How does a binder grip a surface where acidic side chains sit right beside greasy ones? Carboxylates are costly to bury without polar partners, while hydrocarbon favors being covered. That is the problem at this mostly helical site on an HTH domain protein from Halobacteria.

The target sequence: MSELTRETEREILEILIAESPLGVMEIAKTAERHPITVDQTCARLHEKGYIHSRGRGRYEVTENGVRQI

The starting binder, a nanobody: QVQLVESGGGSVQAGGSLRLSCAASGYLSDFKEAGWFRQAPGKEREGVAALDIEDGTTYYADSVKGRFTVSLDNAKNTVYLQMNSLKPEDTALYYCAARRVRMKNILSPNTYVYWGQGTQVTVSA

In silico complex, binder last:
Amino acid sequence: MSELTRETEREILEILIAESPLGVMEIAKTAERHPITVDQTCARLHEKGYIHSRGRGRYEVTENGVRQI
Amino acid sequence: QVQLVESGGGSVQAGGSLRLSCAASGYLSDFKEAGWFRQAPGKEREGVAALDIEDGTTYYADSVKGRFTVSLDNAKNTVYLQMNSLKPEDTALYYCAARRVRMKNILSPNTYVYWGQGTQVTVSA
């Protein structure tokens, strides 16, 4: 996994710890990343159990996700 | 994992000066914003001074403008707070904090995730 990919994961987790739930477009604006990159990164974080869906395309960080920070 | 360690606190008479340092174990250049916060006994933590790490813009609470200066030394991976013309009201535990993303209100402690343990500043009348 590239350093940029890890950096994006940390940014998304940090944003969601500070503010949840959020959708991909809101996360991408805050992180200053492309929405496609954020969407792909959120899918990976979800698969790992670090975030979970709150409906309507929004995510919230899990206890396991908080531990990654 | 980044660790932040504050130093430079102490006791000083009103009108005096202190310089606080916040050393990071990781690279501060991986962060977008860093700042100084303080908490007096019985009060909520409040923002004092902060900076944008990329462009160097500084921000100050009204209560410290003109007296405090926040700065960054990237080579030493350290954020400083120069505190001049200290008042008894400045007595507090001072914390360094950092965040990887720009969020609203750089002086709001609520959105910072990386914190030091604090250094005490005591200003005698």

All structures and outcomes here are computed, not measured. Residues are numbered sequentially along each chain, without an antibody scheme. Every swap is in the binder, and each mutant is built from and compared with the reference, the best design so far. At first that is the starting nanobody, which has no reliably modelled pose.

## Positions 30, 99 and 111

How do D30Y, R99T and T111S affect the predicted favorability of binding? It goes down. One swap removes a charge from CDR1, and the others shorten CDR3 side chains. Neither design docks convincingly, so contacts cannot explain the drop.

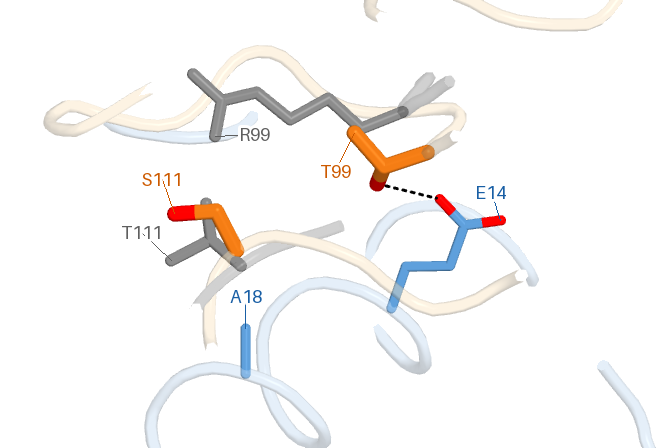
T111S and R99T near target E14 and A18, with old side chains gray, new ones orange and target residues blue. In every panel, a dashed line is a polar contact in that particular model; a bond that most other predictions lack is treated as absent in the text.

## Positions 99, 113 and 114

Do R99Y, V113Y and Y114G weaken predicted binding? Yes. CDR3 gains two aromatic rings and loses another, but its placement remains too uncertain to reveal a cause.

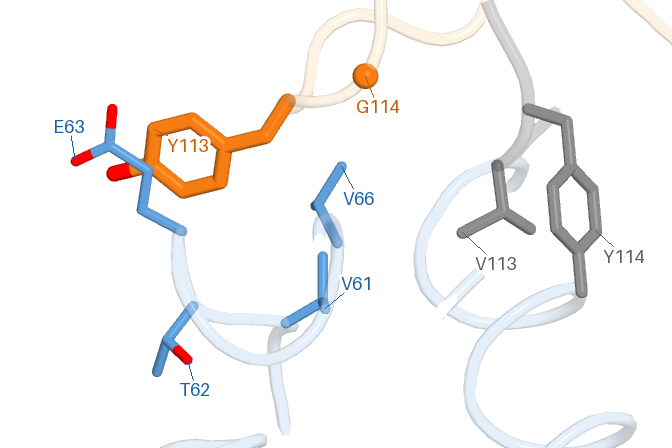
V113Y and Y114G with target V61, T62, E63 and V66, the old binder overlaid on the new pose.

## Positions 52, 102 and 103

Is it true that the D52R, R102P, M103F mutant is predicted to bind more poorly? It is. It reverses a CDR2 charge and puts proline and phenylalanine into CDR3, again without a credible pose to interpret.

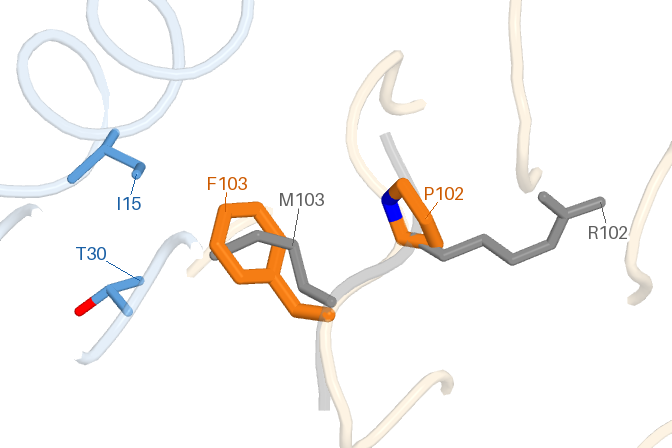
M103F and R102P with target I15 and T30, the old binder overlaid on the new pose.

## Positions 99, 100 and 103

Should R99T, R100H and M103F together count as a downgrade? No, a predicted upgrade, and this mutant becomes the reference. A defined pose emerges in CDR3. T99 hydrogen-bonds to target E14, as does H100 through both side chain and backbone, while also resting against target R10 and E14. F103 lies on target I15, A18, E19 and T30.

Shorter polar groups may fit around E14 better than arginines, while the ring covers hydrocarbon. No swap earns sole credit, and R99T and M103F have each appeared in a losing combination.

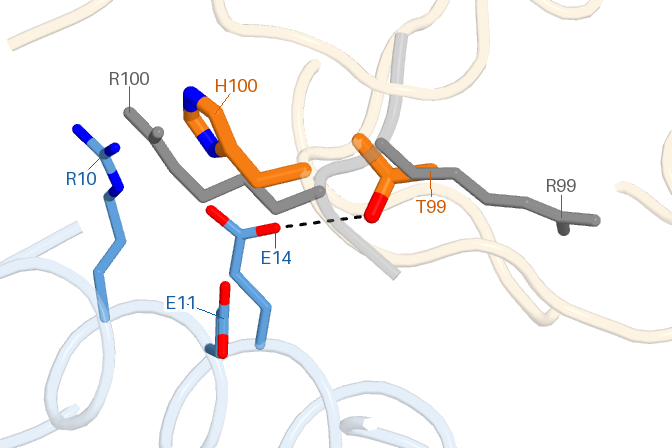
R100H and R99T beside target R10, E11 and E14.

## Positions 102, 103 and 111

In what direction do R102H, F103K and T111K move predicted binding? Sharply downward, with no dependable pose left. R102 only grazes target T30 and E32 in the reference, and T111 only grazes target A18. Replacing the well-packed F103 with a charge is a plausible culprit, though not an isolated one.

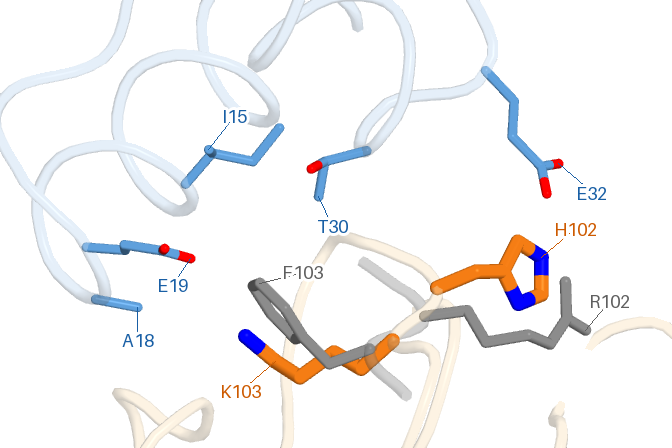
F103K and R102H with target I15, A18, E19, T30 and E32.

## Proline at 102

Up, down or flat: predicted binding after R102P? Down, and the pose becomes uncertain. The arginine's light contact with target T30 and E32 hardly explains this. Its charge may matter near the glutamate, or proline may distort the loop.

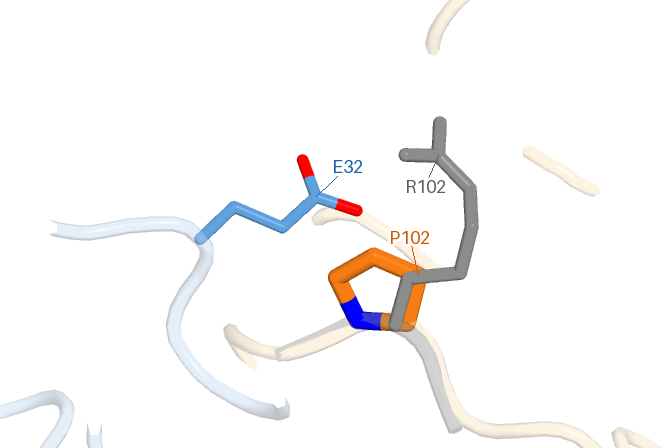
R102P near target E32, overlaid on the reference pose.

## Positions 103, 111 and 114

How does predicted binding respond to F103L, T111L and Y114L? It falls steeply, and the docking is no longer credible. In the reference, Y114 hydrogen-bonds to target E14 and packs against E14 and I69. Leucine cannot make that bond, nor offer F103's flat face, so being greasy may not suffice.

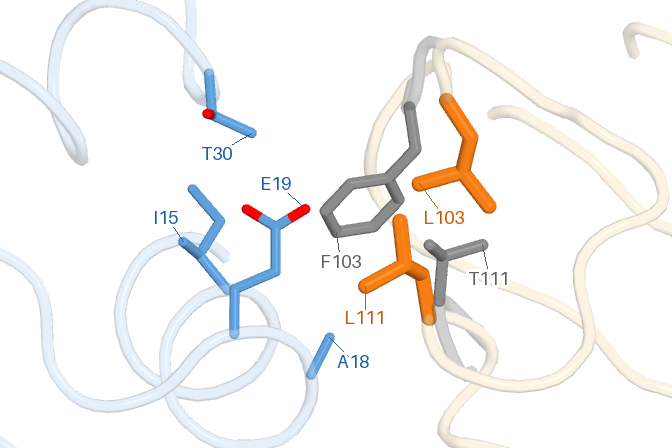
F103L and T111L with target I15, A18, E19 and T30, overlaid on the reference pose.

## Positions 100, 111 and 114

Do H100G, T111S and Y114N weaken predicted binding? Yes, greatly, leaving no clear pose. Two partners of target E14 change at once: glycine deletes the H100 ring, and asparagine probably lacks tyrosine's reach.

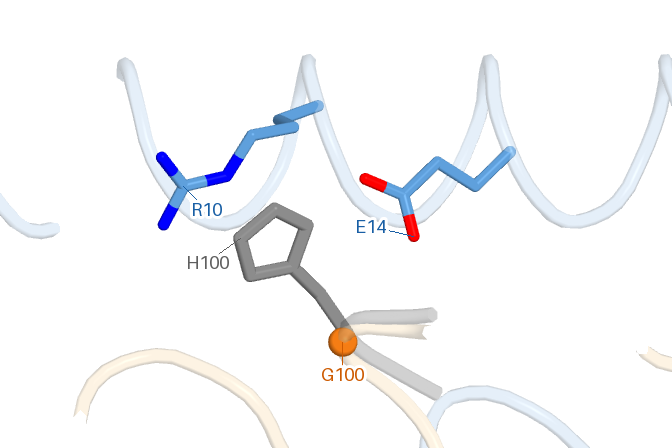
H100G with target R10 and E14, overlaid on the reference pose.

## Positions 101, 103 and 113

Is a colleague right to expect poorer binding from V101N, F103I and V113F? Yes, far poorer in the prediction, which finds no settled pose. In the reference, V101 sits against target E11 and I15, and V113 against target E14, I17 and I69. Making one valine polar, enlarging the other and removing the F103 ring could each spoil the fit.

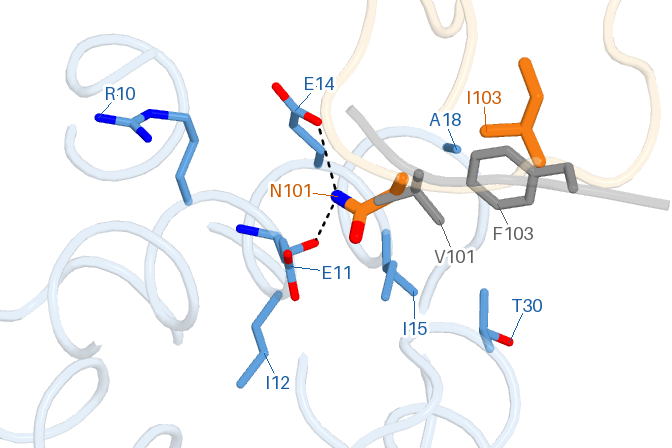
V101N and F103I with target residues including E11, E14, I15, A18 and T30.

## Positions 28, 110 and 111

Is the L28I, N110K, T111N mutant a step down? No, a predicted step up, and it becomes the reference. Position 28 in CDR1 has no lasting target contact before or after. Positions 110 and 111, which only brush target A18 beforehand, now brush E19 too. Lysine may suit that acidic neighbor, but such faint contacts explain little.

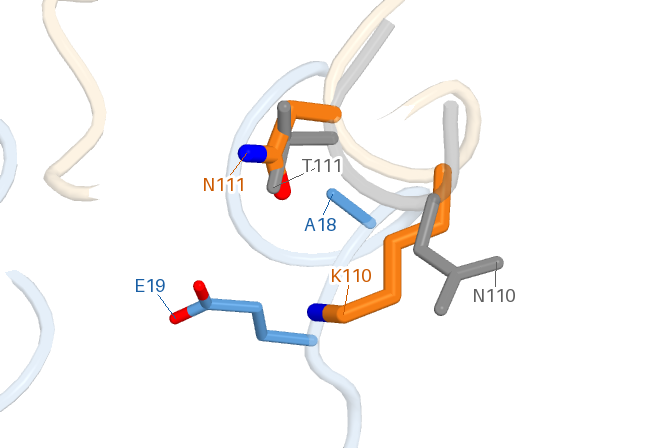
N110K and T111N near target A18 and E19.

## Leucine at 33

Which way, if any, does E33L move predicted binding? Upward, and this mutant is the new reference. Neither side chain at this CDR1 position steadily touches the target. Elsewhere, H100 gains a hydrogen bond to target R10, and F103 loses its packing on target E19. The benefit looks indirect: removing a negative charge may ease repulsion from an acidic target, or leucine may help seat CDR3.

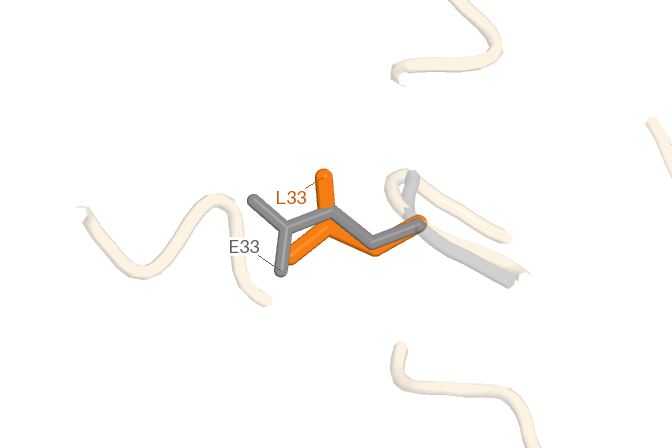
E33L, with no target residue close enough to draw.

## Positions 101, 113 and 114

Does predicted binding rise, fall or hold after V101I, V113E and Y114V? It falls a long way, and the pose becomes unreliable. V113E puts a carboxylate against target E14, I17 and I69, a likely mismatch. Meanwhile Y114V forfeits a hydrogen bond to target E14, and V101I adds bulk beside target I15.

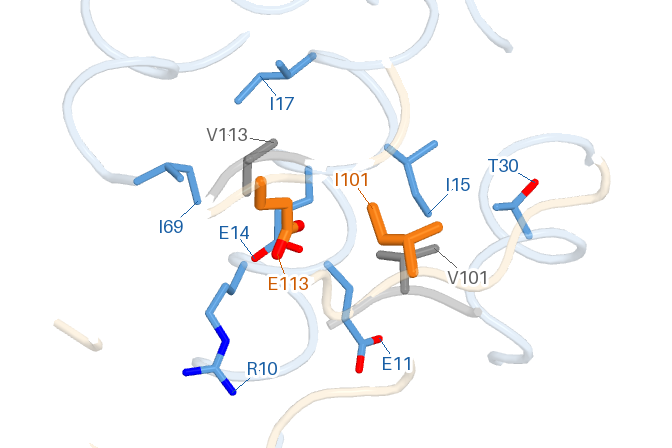
V113E and V101I with target residues including E11, E14, I15, I17 and I69, overlaid on the reference pose.

## Serine at 102

What does R102S do to the predicted favorability of binding? It drops greatly. In the current reference, R102 forms a salt bridge with target E32, whereas serine merely skims target T30. This lone swap suggests that arginine's reach and charge matter.

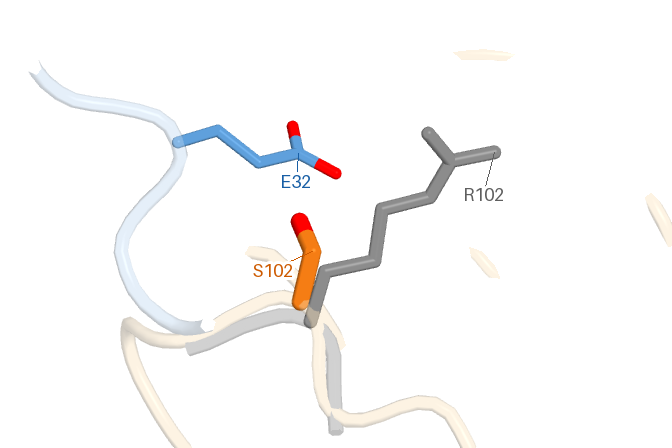
R102S near target E32.

## Positions 101, 103 and 111

Are V101A, F103Y and N111V expected to weaken binding? Yes, severely, and no trustworthy pose remains. Alanine offers target E11 and I15 less surface, tyrosine brings a hydroxyl toward target I15, A18 and T30, and valine removes an amide near A18. Their effects cannot be separated.

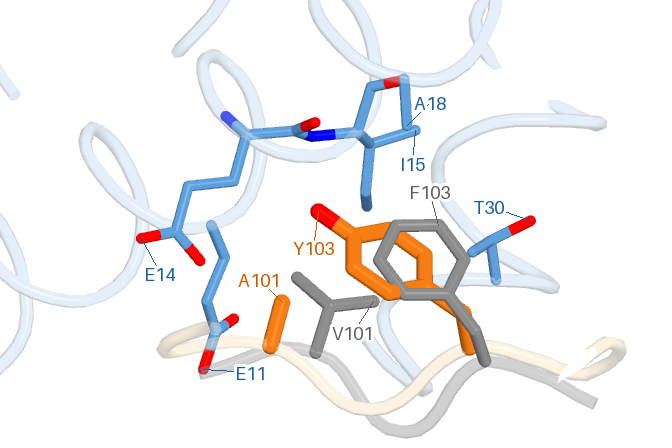
F103Y and V101A with target E11, E14, I15, A18 and T30.

## Threonine at 111

Is it true that restoring threonine with N111T gives poorer predicted binding? Yes. Both residues make only glancing contact with target A18, but H100 loses its hydrogen bond to target R10, while F103 regains packing on target E19. Asparagine seems to help indirectly, perhaps by shaping CDR3.

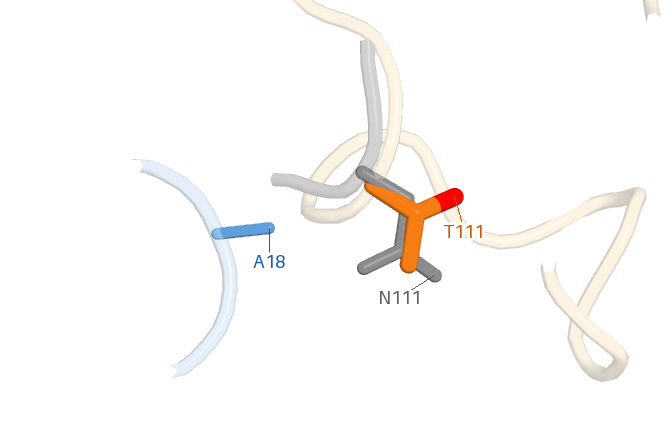
N111T beside target A18.

## Glycine at 102

Should R102G be considered a downgrade? Yes, a large predicted one, with no convincing pose. Glycine gives up the salt bridge to target E32 and may loosen the loop. Like proline and serine, it offers that glutamate no positive charge.

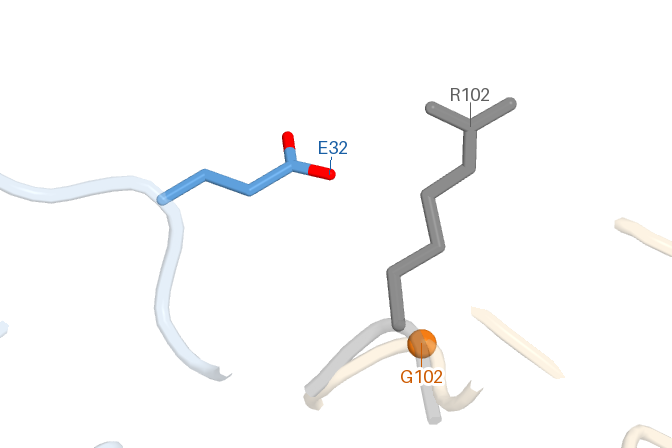
R102G near target E32.

## What the target wants

The best design carries L28I, E33L, R99T, R100H, M103F, N110K and T111N. It is predicted to bind far better than the start, though its modelled interface is only moderately certain.

Its sequence: QVQLVESGGGSVQAGGSLRLSCAASGYISDFKLAGWFRQAPGKEREGVAALDIEDGTTYYADSVKGRFTVSLDNAKNTVYLQMNSLKPEDTALYYCAATHVRFKNILSPKNYVYWGQGTQVTVSA

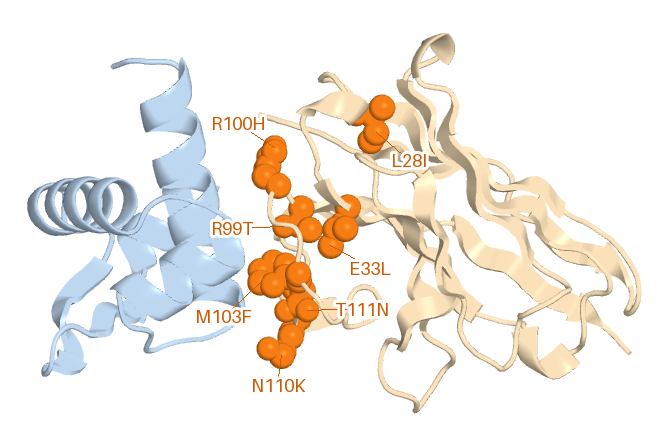
The final complex, with the target pale blue, the binder pale orange and side chains changed from the start as orange spheres.

The predictions favor an interface carried by CDR3. Target E14 is surrounded by hydrogen-bonding partners: binder T99, H100 and Y114, with H100 also bonding to target R10. The greasy patches take compact valines, V101 on target I15 and V113 on I17 and I69, plus the F103 ring over I15, A18 and T30. Long cationic side chains complete the grip, R102 pairing with target E32 and K110 bonding to the backbone of target A18. With little or no direct contact, leucine is preferred to glutamate at binder position 33, and asparagine to threonine at 111.

The clearest thing to avoid is losing R102. The predictions also disfavor charges on the greasy patches, resized valines and replacements for H100, F103 or Y114, although those warnings all rest on combined swaps.